Mutating a minibinder against a Pseudomonas DUF4178 protein

The target is a DUF4178 domain-containing protein from Pseudomonas, possibly just one domain of it: MSSRHSPSPTRAVLDLQNARSLLGKRLSVLLHDQYYFNDEKNLGDIGSLEWRFGEGEVLSMYLLSDGERVGADLLPSDTPASFEIEPNVTCSWKRENLLAGLSATHLENTKICAVEGVLDSFNGQEPWLAGFRVTFETGDLLIYLNQGDDAVVLINALPPVSIGLETRFVTSI

The starting design is a helical minibinder of 73 residues: MKKETIKKLAEIVLEAMEELGIRGFINLRPDEVSREALIELIRELGKKWGKNRRDLGDFAEEFRERIIKVIKE

Here is the predicted structure of the unmutated complex.
Amino acid sequence: MSSRHSPSPTRAVLDLQNARSLLGKRLSVLLHDQYYFNDEKNLGDIGSLEWRFGEGEVLSMYLLSDGERVGADLLPSDTPASFEIEPNVTCSWKRENLLAGLSATHLENTKICAVEGVLDSFNGQEPWLAGFRVTFETGDLLIYLNQGDDAVVLINALPPVSIGLETRFVTSI
Amino acid sequence: MKKETIKKLAEIVLEAMEELGIRGFINLRPDEVSREALIELIRELGKKWGKNRRDLGDFAEEFRERIIKVIKE
Repeated sequence: MSSRHSPSPTRAVLDLQNARSLLGKRLSVLLHDQYYFNDEKNLGDIGSLEWRFGEGEVLSMYLLSDGERVGADLLPSDTPASFEIEPNVTCSWKRENLLAGLSATHLENTKICAVEGVLDSFNGQEPWLAGFRVTFETGDLLIYLNQGDDAVVLINALPPVSIGLETRFVTSI
Repeated sequence: MKKETIKKLAEIVLEAMEELGIRGFINLRPDEVSREALIELIRELGKKWGKNRRDLGDFAEEFRERIIKVIKE
């Protein structure tokens, strides 16, 4: 299958540069757009992230349409409007505190000490930017990862290992 | 929901999923999609929609408008 919206190879350079704007900043709150279907929370998909800092600075992280990569930019996240087909068939999104949901609020008001790209390659082929790894001054690690077109966050854990997959953590592409 | 409406919505939703590269539904035909199947397709489309919105831009909104038009008809 070919994707109509395949991102350019240089897109990852810009996305990682944008994500690295977190470096040295003190996290105020980490929000995400929690998906609900028929008013039930979808626990396996955490959606897009909005990192917020003092004085209104933000960074957004999200999945790319190719189903494999992540992206980042310096614009505020824009929560999707609810989408209803009929009563009880509704897609909706609510802006929620991600760290509260993960029992990780100790990361609020801490400085970010490192920001790396999660660079995956399969069988030596062209690598892709599959995620971002953020290191806090506490020593904690947070990974935002495109895992099979699902947006997941890993706290103090590594991405899944599989045969033929090589993962590198990089500061530049 | 009427059978014809289900078929029209399935056509739009399956087209959107193909354009978005959502796998697992390639061999479904719109006239073979039950109401229950359509609901599952919409659930999966919504998932993609919410986490890719920045990357999808006008594309996603165009499909949303088409779906709403069918529902209002």

The site on the target is made mostly of strands and loops. It offers aromatic and other nonpolar side chains, including Tyr35, Phe37, Phe83, Ile85, Cys91 and Trp93, along with acidic ones such as Asp73, Asp78, Glu86, Asp149 and Asp150. The binder meets it mainly with its second and third helices. None of these binders has been made or assayed, so every structure and every effect on binding is a computed prediction.

Each step mutates the current lead, meaning the best design so far, and is judged against it. The starting design is the first lead.

1. Q: Binder Arg23 lies in a loop and only grazes the target's Met1. What does R23I do?
A: It is predicted to leave binding about the same, and the current lead stays. Ile23 makes no lasting contact with the target. The position is probably too peripheral for the exchange of a charged side chain for a nonpolar one to matter.

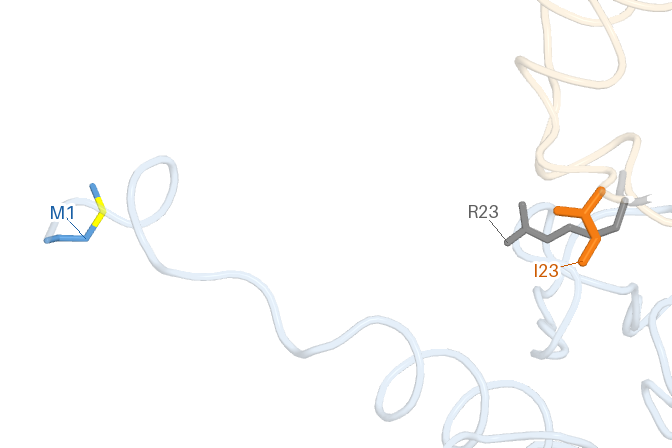
R23I near target Met1, with the old side chain in gray, the new one in orange and the target in blue. Each close-up shows one of several predicted models, with close polar atoms joined by dashes; the text goes by what most predictions agree on, which may be fewer bonds.

2. Q: Gly46, in the binder's second helix, makes only faint contact with target Tyr35, Cys91 and Trp93. How does G46A fare?
A: This mutation is predicted to boost binding, and it is carried forward. Ala46 nestles against target Tyr35, Phe83, Cys91 and Trp93. Binder Ile42 also reaches Phe83, although Ile39 lets go of target Val89. The added methyl group likely fills a small nonpolar hollow, and alanine generally stabilizes a helix better than glycine does.

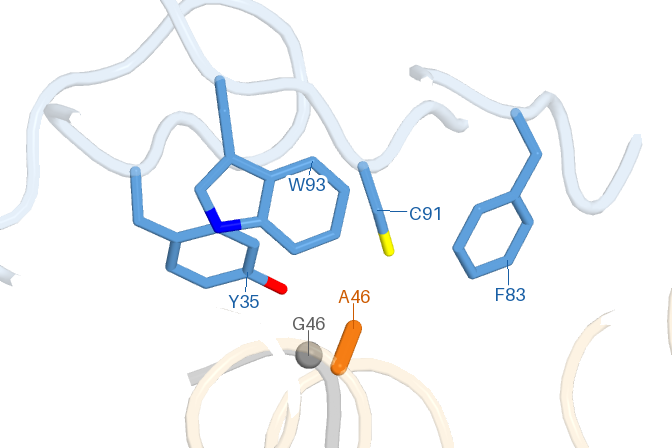
G46A among target Tyr35, Phe83, Cys91 and Trp93.

3. Q: Arg35 of the binder's second helix forms a salt bridge with target Glu86. What follows from R35H?
A: Predicted binding hardly moves, so the current lead keeps its arginine. His35 hydrogen bonds to the same Glu86. One polar link seems able to stand in for the other, which suggests that a full positive charge is not essential here.

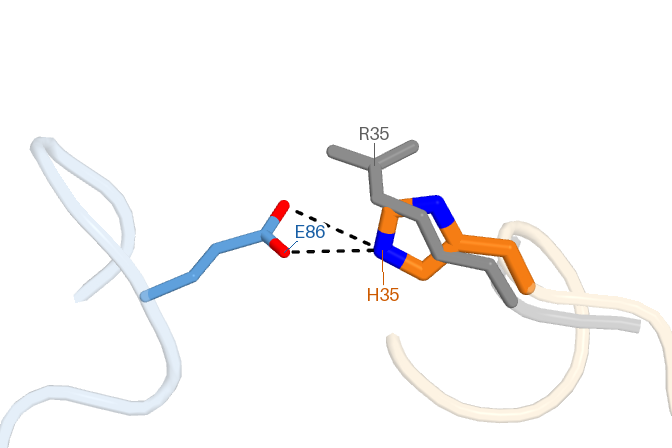
R35H beside target Glu86.

4. Q: The binder's first residue, Met1, brushes target Ile85 and Glu86. What is the effect of M1N?
A: The change is predicted to diminish binding and is dropped. Asn1 has no stable contact with the target, and farther away binder Arg53 no longer rests against target Asp78. A short polar side chain may be a poor substitute for methionine near the nonpolar Ile85, but the original contact is so light that this is only a partial explanation.

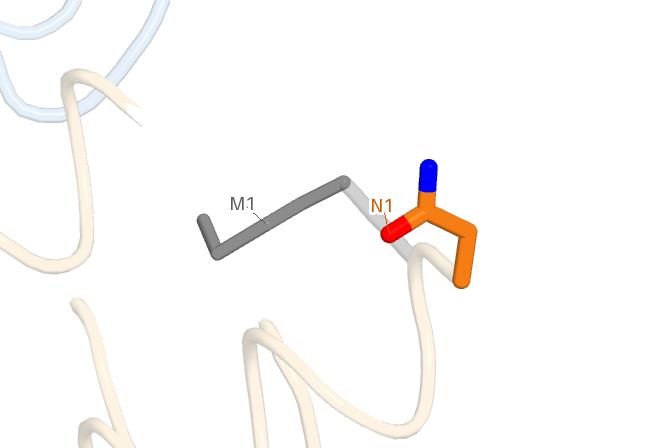
M1N, with the old binder laid onto the new pose and no target residue close enough to be drawn.

5. Q: In the binder's third helix, Arg64 sits in loose contact with target Ala81 and Phe83. What happens with R64Y?
A: A boost in binding is predicted, and Tyr64 joins Ala46 in the current lead. The tyrosine lies against Ala81 and Phe83 and hydrogen bonds to the backbone of Ala81. Its ring probably covers this nonpolar surface better than a flexible, charged arginine, while still offering a polar group. The gain comes even though binder Glu61 now sits near the like-charged target Asp78.

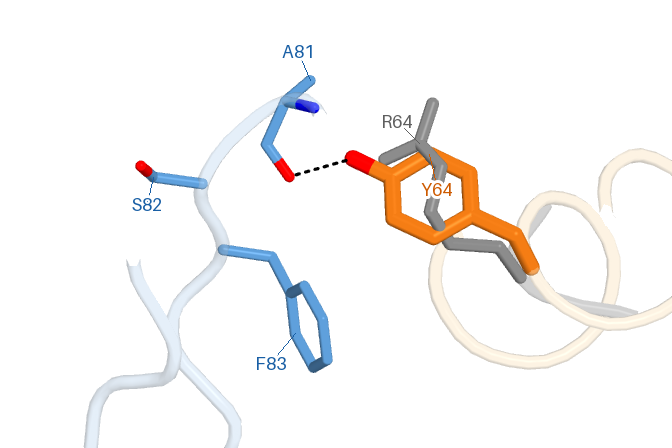
R64Y next to target Ala81, Ser82 and Phe83.

6. Q: Asp55, in the binder's second helix, makes a salt bridge with target Arg11, touches Leu64, and hydrogen bonds to both the backbone and side chain of Ser65. What does D55W do?
A: It is predicted to diminish binding severely, and Asp55 stays. The variant cannot be placed on the target reliably, so there are no new contacts to describe. Tryptophan lacks the charge that pairs with Arg11 and cannot accept hydrogen bonds as a carboxylate does. It is also likely too bulky for the space.

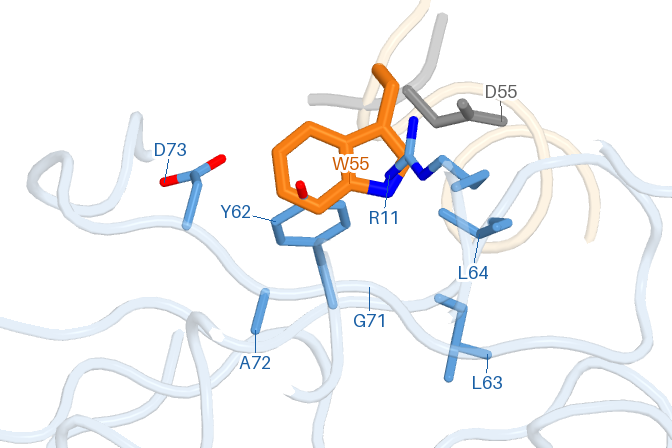
D55W laid onto the earlier design's pose, with target Arg11, Tyr62, Leu63, Leu64, Gly71, Ala72 and Asp73.

7. Q: Arg43, in the binder's second helix, has a backbone hydrogen bond with target Tyr35 and leans on Phe37. How does R43K compare?
A: The two come out about level in predicted binding, and the current lead is unchanged. Lys43 preserves the interactions with both Tyr35 and Phe37. Lysine shares arginine's positive charge and long aliphatic stem, so it can probably do the same job.

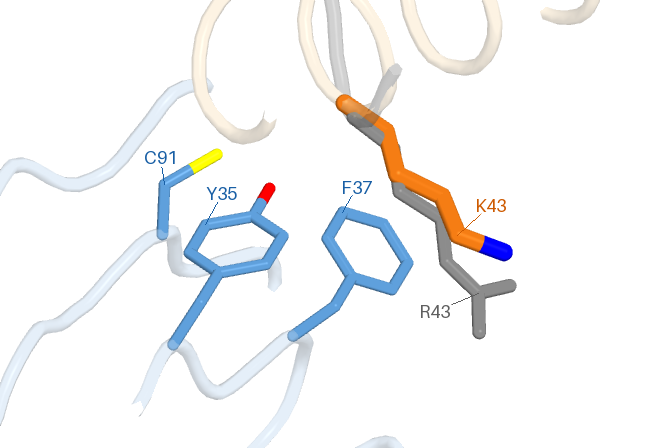
R43K with target Tyr35, Phe37 and Cys91.

8. Q: Take the same Arg43, with its links to target Tyr35 and Phe37. What is the result of R43E?
A: Reversing the charge is predicted to diminish binding, so the mutation is not kept. Glu43 still touches both rings, but the backbone hydrogen bond is gone. Binder Ala46 also loses contact with Tyr35, and binder Lys47 loses its salt bridge to target Asp150. A negative charge may be unwelcome at this generally acidic site, unsettling the neighboring stretch of helix.

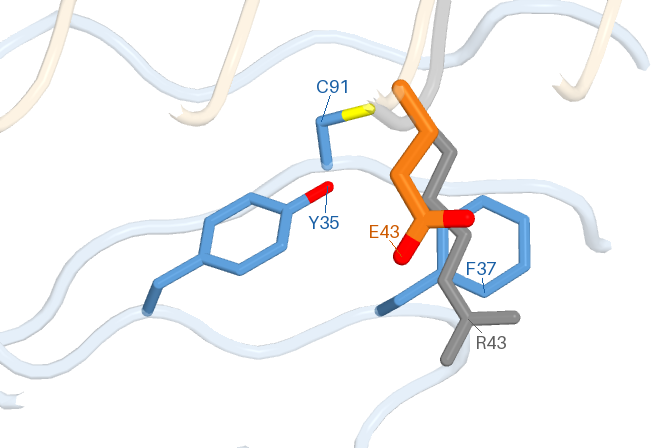
R43E with target Tyr35, Phe37 and Cys91.

9. Q: Trp49, in the binder's second helix, just skims target Phe83. What comes of W49M?
A: It is predicted to boost binding, and Met49 enters the current lead. The methionine has no persistent target contact, so direct interactions do not explain the gain. Elsewhere, binder Tyr64 picks up a contact with target Pro80 and a hydrogen bond to Trp93, and binder Met1 settles against target Ile85. Some interactions lapse, including those of Ala46 with Trp93 and Lys47 with Asp150. Removing the bulky indole may give Tyr64 room to sit more favorably.

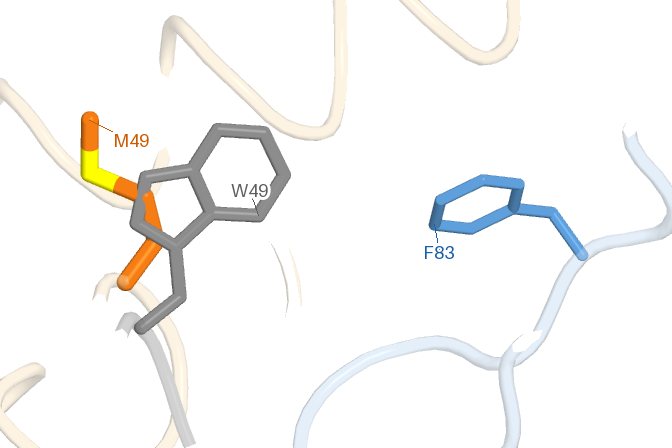
W49M near target Phe83.

10. Q: Lys47 of the binder's second helix now rests against target Tyr35. What does K47L do?
A: No real change in binding is predicted, and the lysine is retained. Leu47 touches Tyr35 as well as target Asp45. With the salt bridge to Asp150 already absent, the position seems mainly to supply a hydrocarbon surface for Tyr35, which either residue can provide.

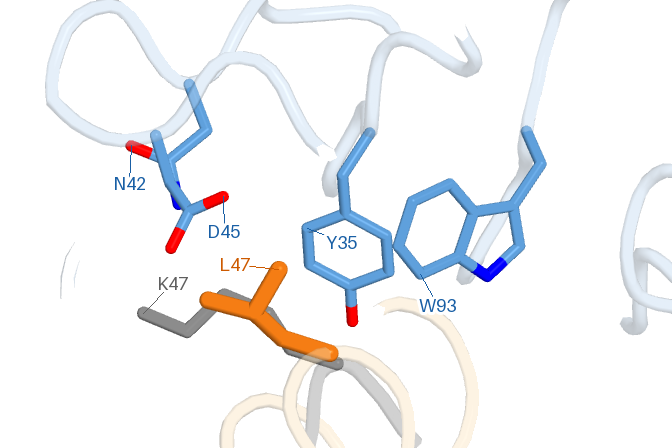
K47L with target Tyr35, Asn42, Asp45 and Trp93.

11. Q: Binder Arg43 still has its backbone hydrogen bond with target Tyr35 and its contact with Phe37. How does R43Q fare?
A: Binding is predicted to hold roughly steady, and the current lead stands. Gln43 keeps these interactions and adds further hydrogen bonding to Tyr35, while contacts elsewhere, including binder Ala46 with Tyr35, fall away. Glutamine is close to glutamate in size, so the trouble in step 8 probably comes from the negative charge rather than the shorter side chain or the loss of a positive one.

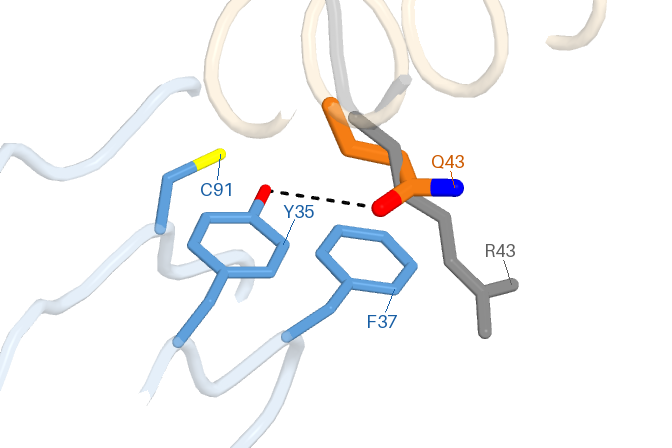
R43Q with target Tyr35, Phe37 and Cys91.

12. Q: Binder Tyr64 lies against target Pro80 and Phe83 and hydrogen bonds to Trp93. What follows from Y64S?
A: Diminished binding is predicted, so the tyrosine remains. Ser64 makes no sustained contact with the target, and binder Arg53 loses its hold on target Asp78. Serine has a hydroxyl too, but apparently cannot reach across the gap. Together with step 5, this suggests that the ring matters both for covering Phe83 and for positioning the hydroxyl.

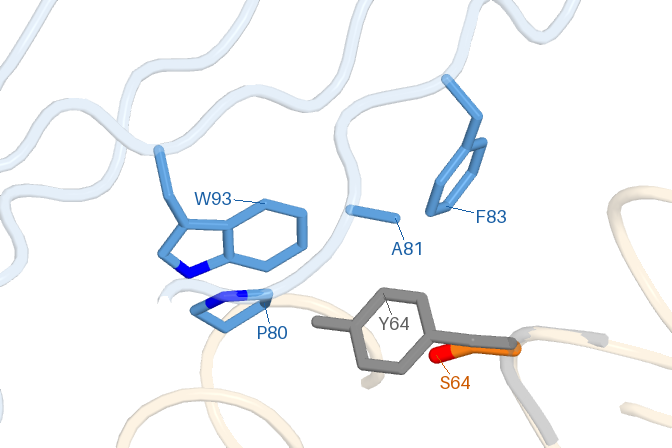
Y64S with target Pro80, Ala81, Phe83 and Trp93.

13. Q: Binder Ala46 touches target Tyr35, Phe83 and Cys91. What happens with A46F?
A: The larger residue is predicted to diminish binding and is set aside. Phe46 meets the same target residues, but binder Ile42 loses contact with Phe83, Met1 with Ile85, and Lys51 with Asp149. The hollow probably has room for a methyl group, whereas a phenyl ring props the helix away from its other partners.

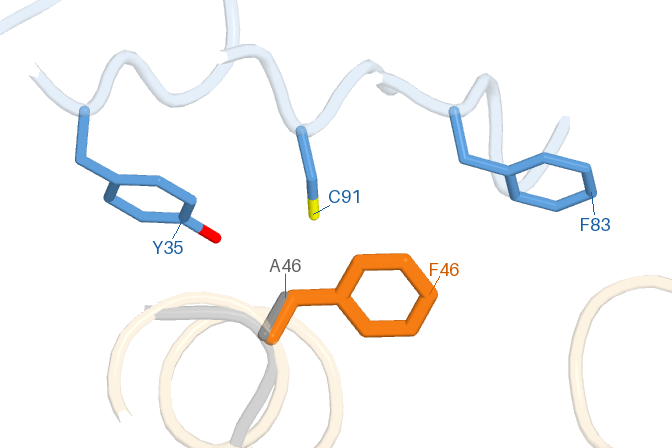
A46F among target Tyr35, Phe83 and Cys91.

14. Q: Binder Met1 now sits against target Ile85. What is the effect of M1Y?
A: It is predicted to diminish binding sharply, and Met1 is kept. Tyr1 touches Ile85 and Glu86 and hydrogen bonds to the backbone of Ile85, so its own contacts do not account for the drop. Elsewhere, binder Ile39 parts from target Phe37, and Tyr64 loses its hydrogen bond to Trp93. A rigid ring at the terminus may shift the binder's seating in a way that the flexible methionine does not.

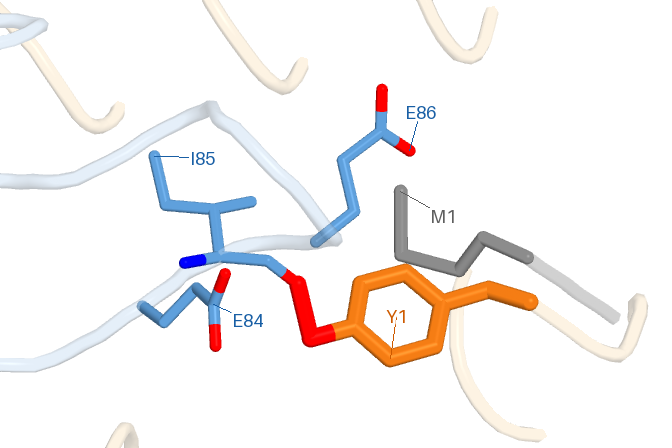
M1Y beside target Glu84, Ile85 and Glu86.

15. Q: Ile68, in the binder's third helix, presses against target Phe83. How does I68A fare?
A: This mutation is predicted to diminish binding and is not adopted. Ala68 no longer keeps contact with the target. Binder Ile71 also loses Phe83, and the hydrogen bond from Tyr64 to target Trp93 disappears. Trimming the isoleucine likely leaves a gap in the nonpolar cluster around Phe83 and loosens the third helix's grip.

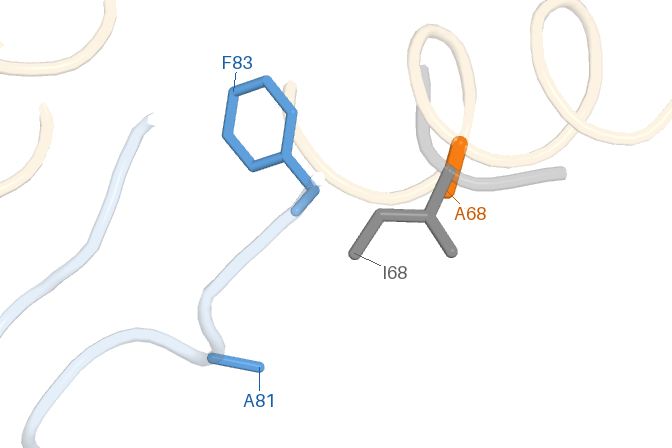
I68A near target Ala81 and Phe83.

The best design overall carries G46A+W49M+R64Y. It has a confidently modelled interface and is predicted to bind far better than the starting design: MKKETIKKLAEIVLEAMEELGIRGFINLRPDEVSREALIELIRELAKKMGKNRRDLGDFAEEFYERIIKVIKE

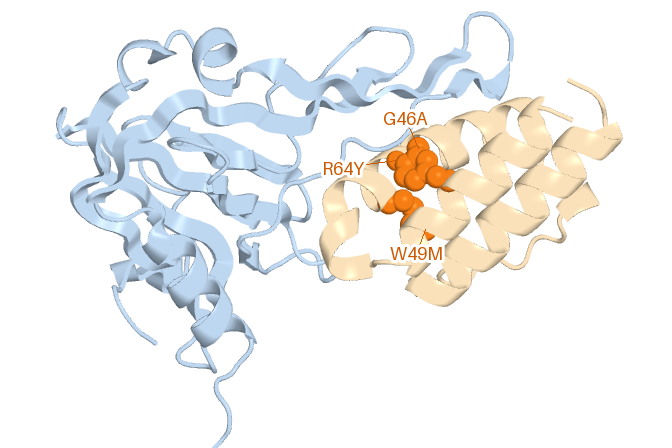
The whole final complex, with the target in pale blue, the binder in pale orange and the side chains that differ from the start as orange spheres.

The predictions favor a binder that encloses target Phe83 with nonpolar side chains of the right size. Binder position 46 does best with a small alanine against target Tyr35, Phe83 and Cys91. Position 64 favors a tyrosine that can cover Pro80 and Phe83 and hydrogen bond to Trp93, and position 68 favors isoleucine over alanine. Methionine is preferred to tryptophan at 49, probably for indirect reasons, and to asparagine or tyrosine at 1, near target Ile85.

On the polar side, the predictions favor keeping binder Asp55 paired with target Arg11 and Ser65. Binder Lys48, Lys51 and Arg54 form modelled salt bridges with target Asp149, Asp45 and Asp73, respectively, though no step probes them. There is more freedom at binder position 43, which accepts arginine, lysine or glutamine, and for the substitutions tried at 23, 35 and 47. The changes the predictions weigh against are a negative charge at 43, a bulky ring at 1, 46 or 55, and a short side chain at 1, 64 or 68.